# Mutating a Minibinder Against Lysozyme

The target is lysozyme: MKKIIKKINQNLDFYKIFKPQLSPKKMLELGVFGGSYFGTNIKEFPKSWFENAKISKSFDVNVNRFRTKAGLSREHWIEKGWIFKEDPLGWFQWYCRFYNGRRIAHIDEIQIKRWKNFRRHVTAIEKNCEKGDLGCRRRQRQAILQWAYNPFI

The starting binder is: NEDMEEVKKVLLDFMKVFLEQYNFEDEDDSDFKEKLKDVVENPDSYSSEELLEVFGRLLKYMKARMGKSTFVEDFEILYELYKELVKESQ

Predicted starting complex, target first:
């Protein structure tokens, strides 16, 4: 009994860590991934997420909230072996599926750890920018936005 | 019962995590969501039998909507354990 409860609690602790600050819908409305993350394949997710989404047929940096590129390309992630076959589009695809209720413990653990480690960029903005100066560290702000952190710090 | 309280606490923690993270897109679920929230916030207002019923409802709900899930499997293990502990306490 006690060993089973302890193991289950350890699994639950990973989910307790994950506290995304923005919904997928809100991220899409703010402007992420140059407007072309899913391409034409948006049917998997609720239509309501895309009603006010900033969408483009190809990557358009001007769709991004902070008008800049952020992060490494999907191709680089694939080359490094960082992409799960379950979520071939990357972390945001995983997050959208997770937000809709999918739970795959060994994938979720890794993706949540990646999200947690990305918090260092939030800290960097907080330490190096005056509050409300959204022109400060725009690339980092776009990056944390694309990882579901509040970029308006 | 020490074991019963420990299992109850973990089941309530699961319910709290579920409420914080699950997107209730179905408007027919609003009454259920409010019931779960009340249980998490006021667990001592419920008997162990009432809690068992609510945990059972949540398990059915998650199984129907979340598919295969280690979260749901872990909750089910705890639910069955709690059910046995409640039965033994009668």
């Amino acid at each position: 009994m006690k060993k089973i409860i302890k193991k289950i609690n350890q699994n639950l602790d990973f989910y307790k860590i994950f506290k995304p600050q923005l919904s997928p819908k809100k991220m899409l409305e703010l402007g992420v991934f140059g407007g072309s993350y899913f391409g034409t394949n948006i049917k998997e997710f609720p239509k309501s997420w895309f009603e006010n989404a900033k969408i483009s047929k190809s990557f358009d940096v001007n769709v991004n909230r902070f008008r800049t590129k952020a992060g490494l390309s999907r191709e680089h992630w694939i080359e490094k072996g960082w992409i799960f076959k379950e979520d071939p589009l990357g972390w945001f695809q995983w997050y959208c599926r997770f937000y809709n209720g999918r739970r795959i413990a060994h994938i979720d653990e890794i993706q949540i750890k990646r999200w947690k480690n990305f918090r260092r960029h939030v800290t960097a903005i907080e330490k190096n920018c005056e509050k409300g100066d959204l022109g400060c560290r725009r690339r980092q702000r776009q990056a944390i936005l694309q990882w579901a952190y509040n970029p308006f710090i | 019962n020490e074991d019963m309280e420990e299992v109850k606490k973990v089941l309530l923690d699961f319910m709290k995590v579920f409420l914080e993270q699950y997107n209730f897109e179905d408007e027919d679920d609003s009454d259920f969501k409010e019931k779960l929230k009340d249980v998490v916030e006021n667990p001592d207002s419920y008997s162990s039998e009432e809690l068992l019923e609510v945990f059972g409802r949540l398990l059915k709900y998650m199984k129907a909507r979340m598919g295969k899930s280690t979260f749901v499997e872990d909750f089910e293990i705890l639910y069955e354990l709690y059910k046995e502990l409640v039965k033994e306490s009668q």

Every structure and binding outcome here comes from a computed prediction, and none is measured.

## 1. Q21E

Prediction places Q21E below the baseline, which is the starting binder. Glutamine, in the loop after binder helix 1, hydrogen-bonds to the backbone of target Y15 and F18 and rests against target F98. With glutamate, the complex cannot be modelled reliably. A likely reason is that a carboxylate cannot donate hydrogen bonds and is costly to bury among aromatic rings. Glutamine stays.

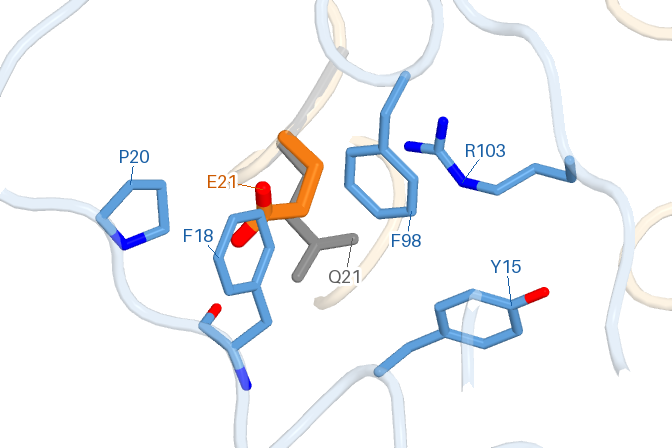
Q21E is overlaid on the earlier pose near target Y15, F18 and F98, with the old side chain gray, the new one orange and target residues blue. Only one of the repeated predictions is pictured each time, with dashes for its possible hydrogen bonds; a bond that most other predictions lack is treated as absent in the text.

## 2. F14Y and D28G

Next to the baseline, the F14Y and D28G design is predicted to bind worse. On binder helix 1, F14 lies against target I8 and L12. Tyrosine keeps that packing and adds a hydrogen bond to the I8 backbone. Binder position 28, in helix 2, has no lasting target contact either way. The hydroxyl may suit this greasy patch poorly, or glycine may loosen its helix. Neither is kept.

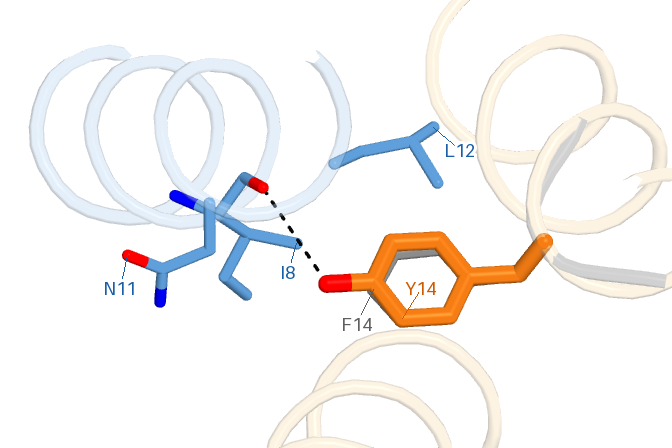
F14Y is shown beside target I8, N11 and L12.

## 3. F14Y and S69H

With F14Y and S69H, predicted binding deteriorates sharply. Binder S69, in the loop before helix 4, only grazes target R103, and the mutant yields no dependable structure to compare. Both designs containing F14Y fall short, which casts suspicion on tyrosine, although neither isolates it. The baseline stands.

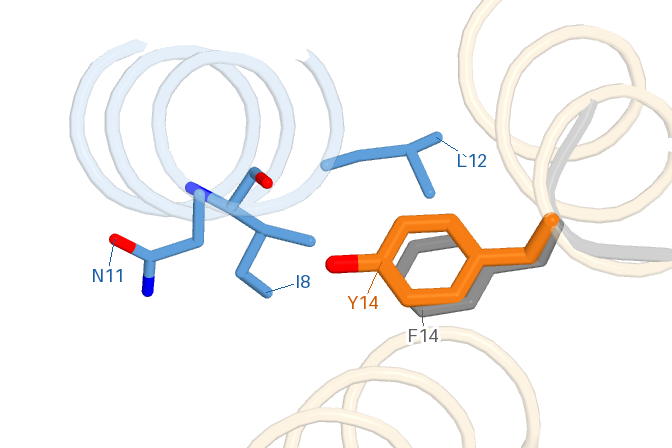
F14Y is overlaid on the earlier pose near target I8, N11 and L12.

## 4. Q21L

Think of Q21L as a predicted upgrade to binding. Leucine gives up glutamine's hydrogen bonds to the target backbone and nestles against the rings of target Y15 and F98. Nonpolar contact apparently makes up for the lost bonds, suggesting that this site welcomes an uncharged side chain even without polar groups. This design becomes the baseline.

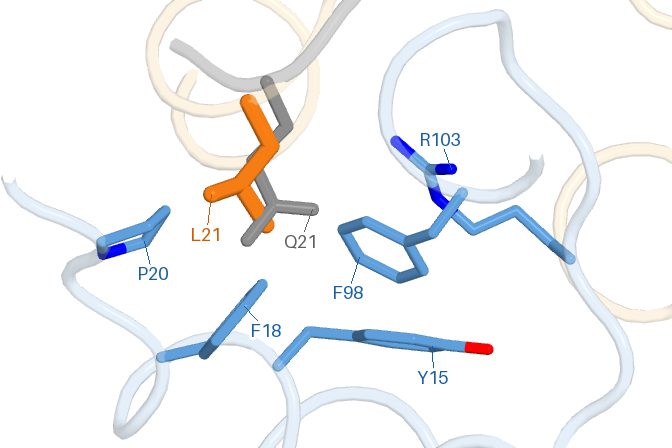
Q21L is shown among target Y15, F18, P20 and F98.

## 5. F18M and E20D

F18M and E20D, placed in the baseline, shift predicted binding strongly for the better. Both lie in binder helix 1. Position 18 makes no lasting target contact before or after, while the shorter aspartate at 20 still touches target K19 but loses glutamate's salt bridge.

These local changes do not explain the gain, which may come from a resettling of the binder. Its V7 now reaches target I5, and its L21 exchanges target Y15 for Y99. Binder Y22 leaves target G101 and hydrogen-bonds to the Y99 backbone, while binder N23 loses Y99. Neither mutation can be credited alone, and both enter the baseline.

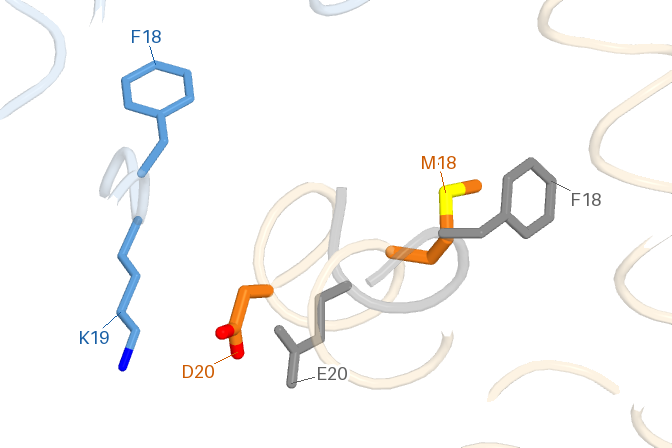
E20D and F18M are shown with the target's F18 and K19.

## 6. F71D

Prediction puts F71D far below the baseline. The phenylalanine, on binder helix 4, lies against target Y15 and R103. Aspartate forms a salt bridge with R103 and a backbone hydrogen bond with target G101, but abandons Y15. Binder D3 and V7 also lose target M1 and I5. An ion pair seems a poor substitute for a broad ring that can cover both a tyrosine and an arginine. F71 stays.

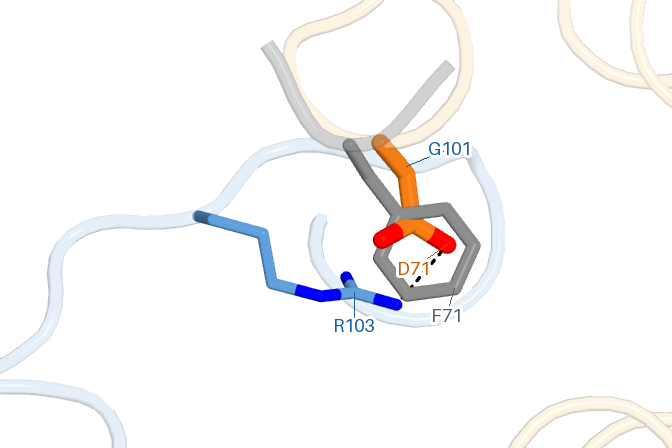
F71D is shown near target G101 and R103, with the old binder overlaid on the new pose.

## 7. F24Y

Compared with the baseline, F24Y is expected to bind much worse. In the loop after binder helix 1, F24 rests along target P20, Q21, L22 and S23. With tyrosine the binder shifts, and the ring meets target L22, K26, N150 and F152. Binder D13 loses its salt bridge to target K16. The added hydroxyl may not fit the original seat, and the mutation is dropped.

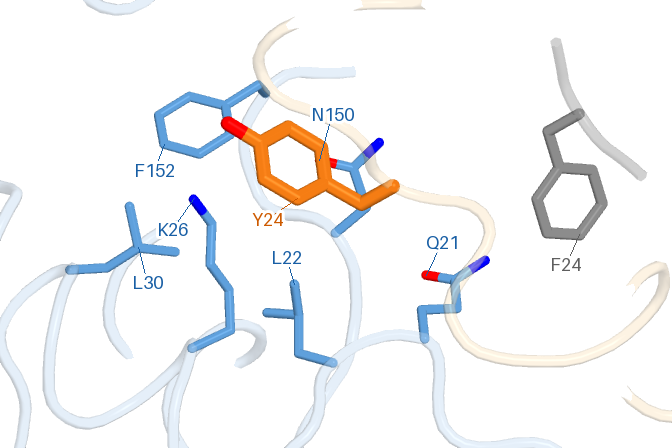
F24Y is shown near target L22, K26, N150 and F152, with the old binder overlaid on the new pose.

## 8. E2Q

With E2Q, predicted binding holds about steady. The glutamate, at the start of binder helix 1, only brushes target K2, and glutamine has no lasting contact. A charge this peripheral probably contributes little. The baseline keeps E2.

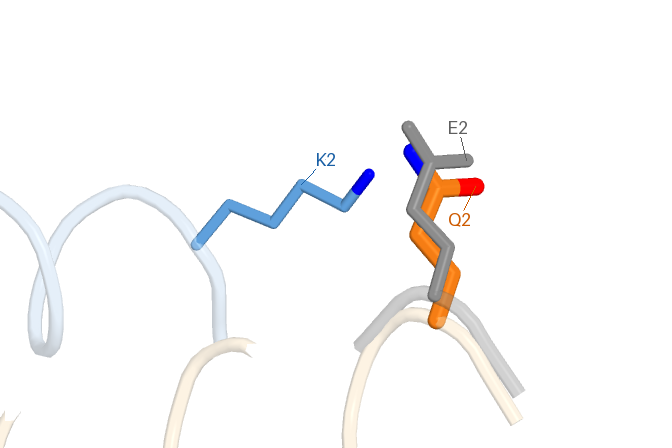
E2Q is shown near target K2.

## 9. M66N

M66N amounts to a large downgrade in predicted binding. Methionine reaches from binder helix 3 to lie against target G101 and R103, whereas asparagine merely skims target G101 and R102. Binder S69 and T70 gain hydrogen bonds to the target backbone, but helix 1 loses contacts with target I5, Y15 and K19. A long, flexible, nonpolar chain appears to fill this space better than a short amide. M66 stays.

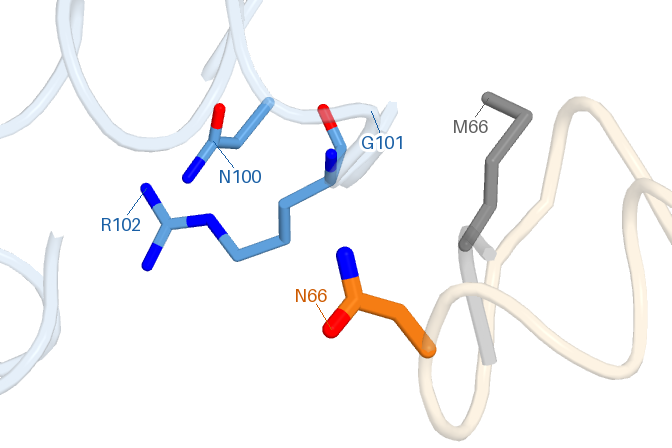
M66N is shown near target N100, G101 and R102, with the old binder overlaid on the new pose.

## 10. F24L and R65H

Introducing F24L and R65H moves predicted binding far in the unfavorable direction. Leucine touches the same target stretch as phenylalanine, P20 to S23. On binder helix 3, R65's hydrogen bond to the target Y99 backbone gives way to a backbone-mediated bond between H65 and target W49. The binder shifts, and helix 1 loses packing against target I5, N9 and K16. Either mutation could be responsible, and both are discarded.

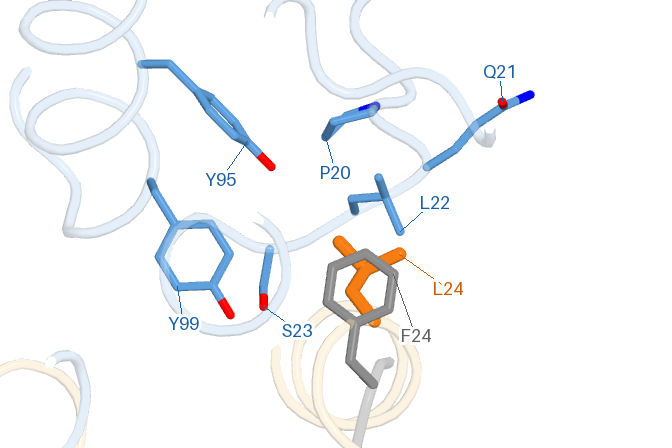
F24L is shown beside target P20, Q21, L22 and S23.

## 11. D74Y

D74Y falls below the baseline in predicted binding. The aspartate, on binder helix 4, touches target I8 and hydrogen-bonds to target N11. Tyrosine touches both but makes no such bond, and nearby binder I77 loses I8. The larger ring may crowd the helix while removing a useful polar link. D74 stays.

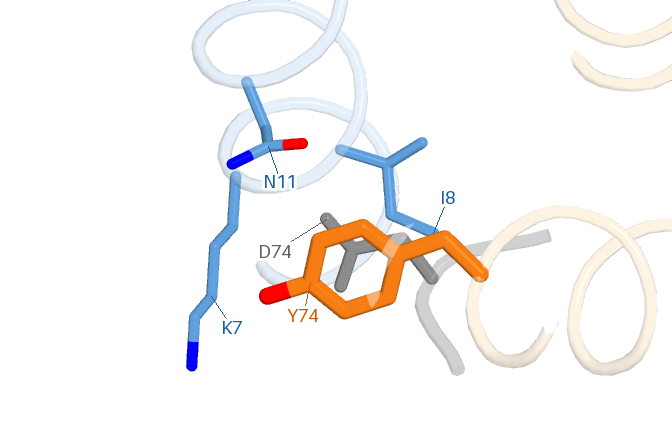
D74Y is shown beside target K7, I8 and N11.

## 12. Y22I

Against the baseline, Y22I is predicted to bind far worse. Y22, in the loop after binder helix 1, leans on target Y99 and hydrogen-bonds to its backbone. Isoleucine does neither and only grazes target R103. Helix 1 also loses contacts with target I5, Y15 and K19, suggesting that the tyrosine helps seat more than its own loop. It is retained.

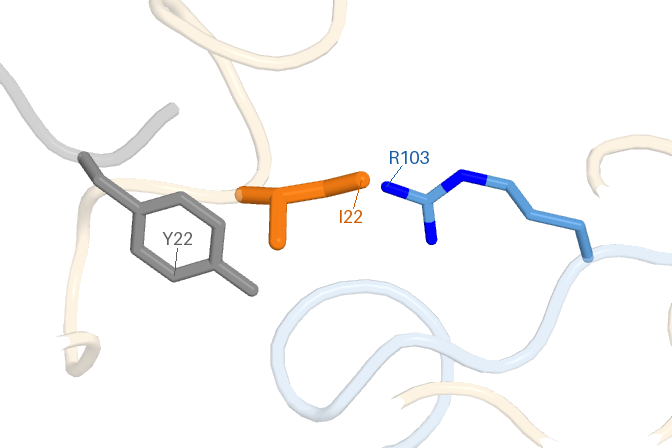
Y22I is shown near target R103, with the old binder overlaid on the new pose.

## 13. Y22M and R65L

With Y22M and R65L, predicted binding deteriorates greatly. Both original binder residues hydrogen-bond to the backbone of target Y99. Methionine finds no lasting contact, and leucine only skims target N100. A new hydrogen bond from binder E25 to Y99 apparently cannot compensate. Neither mutation is kept.

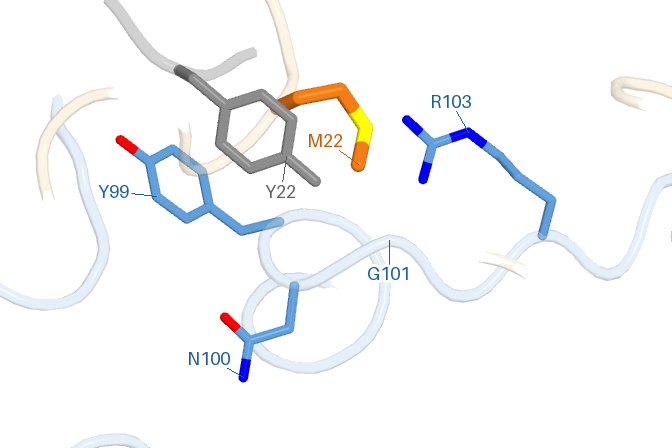
Y22M is shown near target Y99, N100, G101 and R103, with the old binder overlaid on the new pose.

## 14. Y22M

Y22M alone counts as a large predicted downgrade, so the preceding loss does not require R65L. Methionine again fails to engage the target, and helix 1 loses contacts with target I5, Y15 and K19, as it does with isoleucine. Hydrophobicity alone seems insufficient here, since neither replacement has tyrosine's flat ring or hydroxyl. Y22 stays.

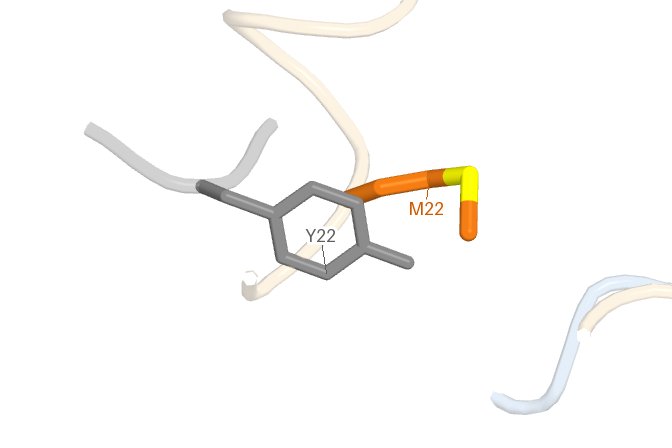
Y22M is shown with the old binder overlaid on the new pose and no target residue close enough to draw.

## 15. V7F and V10Y

Adding V7F and V10Y to the baseline weakens predicted binding substantially. These valines on binder helix 1 meet target I5 and N9, respectively. The rings preserve those contacts, and Y10 also reaches I5, but binder D3 and V17 lose target M1 and L12. The combined bulk may hold the helices apart, though the blame cannot be divided. Both valines remain.

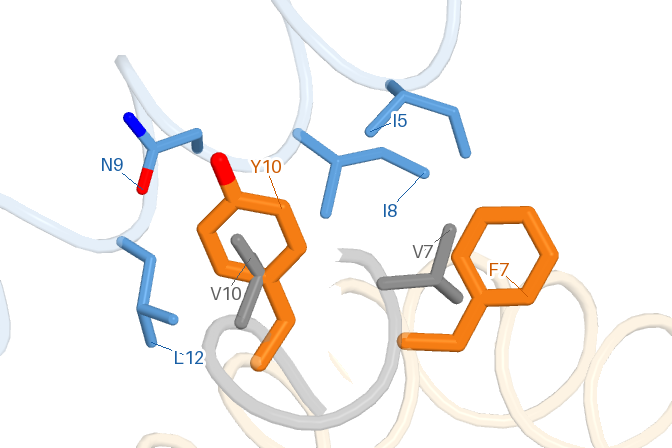
V10Y and V7F are shown beside target I5, I8, N9 and L12.

## 16. D74M

Prediction ranks D74M far below the baseline. Like tyrosine, methionine touches target I8 and N11 without aspartate's hydrogen bond to N11. Binder contacts with target I5 and K19 also lapse. Two different larger side chains now point to a preference for a short hydrogen-bond acceptor, and D74 is retained.

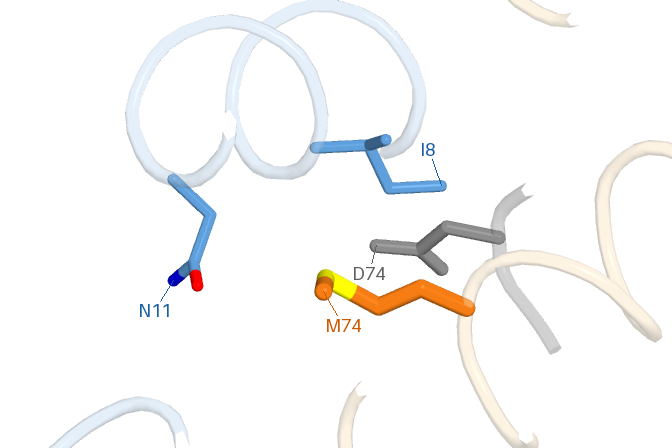
D74M is shown beside target I8 and N11.

## 17. S69Q

Relative to the baseline, S69Q is expected to bind worse. Where serine only brushes target R103, the longer glutamine settles against target N100 and G101. Meanwhile, binder D74 loses its hydrogen bond to target N11. The new contact in the loop may come at the cost of helix 4's placement. S69 stays.

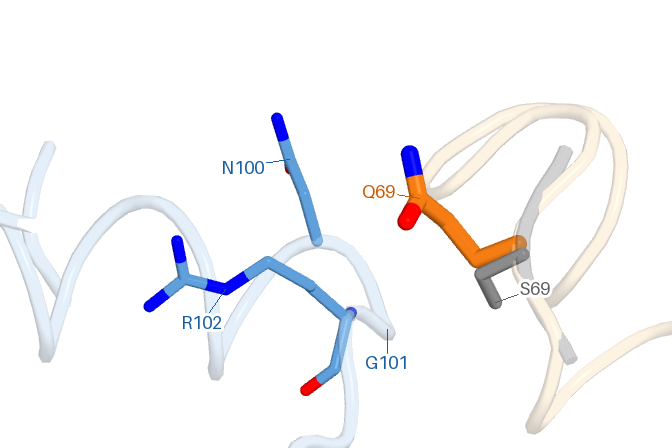
S69Q is shown near target N100, G101 and R102, with the old binder overlaid on the new pose.

## 18. L21N

With L21N, predicted binding improves over the baseline. Leucine lies against target F98 and Y99. Asparagine keeps F98, adds target F18 and P20, and hydrogen-bonds to target R103 and to the backbone of target Y15 and F18. Binder Y22 moves from target Y99 to N100 and G101, and both it and binder R65 give up their bonds to the Y99 backbone, so those bonds appear dispensable. The compact, neutral amide seems to combine close packing with polar bonding, and the mutation is kept.

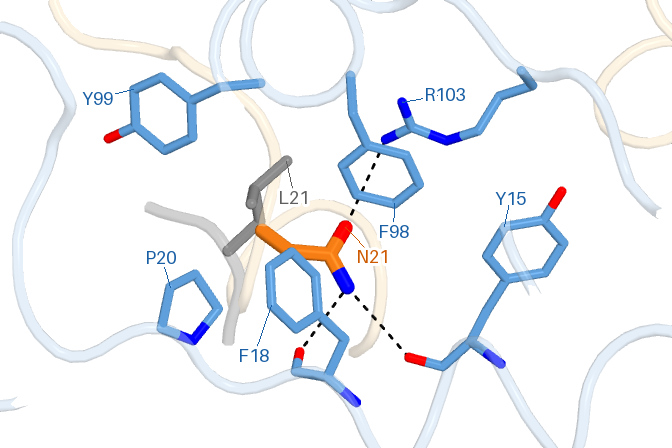
L21N is shown among target Y15, F18, P20, F98, Y99 and R103.

## What the predictions favor

The best design carries F18M, E20D and Q21N relative to the start. It is predicted to bind far better, with a confidently modelled interface.

Its sequence is: NEDMEEVKKVLLDFMKVMLDNYNFEDEDDSDFKEKLKDVVENPDSYSSEELLEVFGRLLKYMKARMGKSTFVEDFEILYELYKELVKESQ

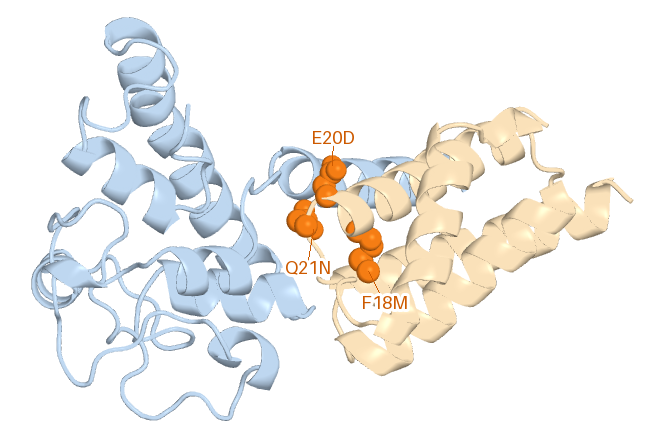
The final complex shows the target in pale blue, the binder in pale orange and the side chains that differ from the start as orange spheres.

Along the target's N-terminal helical surface, the predictions favor close nonpolar packing. Binder V7 and V10 meet target I5 and N9, and appear better small than enlarged together. Binder F14, V17, I77, L78 and L81 cover a patch that includes target I4, I5, I8 and L12. Binder D74 adds a short polar link to target N11. Salt bridges join binder D3 and E6 to target K2, and binder D13 to target K16, although these positions are never mutated.

Around target Y15, F18 and F98 to R103, the predictions favor an uncharged residue at binder position 21, with asparagine the best tried. They also favor tyrosine at 22, a long nonpolar chain at 66, a small residue at 69 and an aromatic ring at 71. Phenylalanine is preferred to tyrosine at 24, though it is not among the final model's main contacts. M18 and D20 are supported only as a pair.

The changes to avoid are acids at binder positions 21 and 71, aliphatic replacements at 22, a short amide at 66, bulk at 74 and, less certainly, tyrosine at 14. A new hydrogen bond or salt bridge is no guarantee of better predicted binding, especially when contacts elsewhere are lost.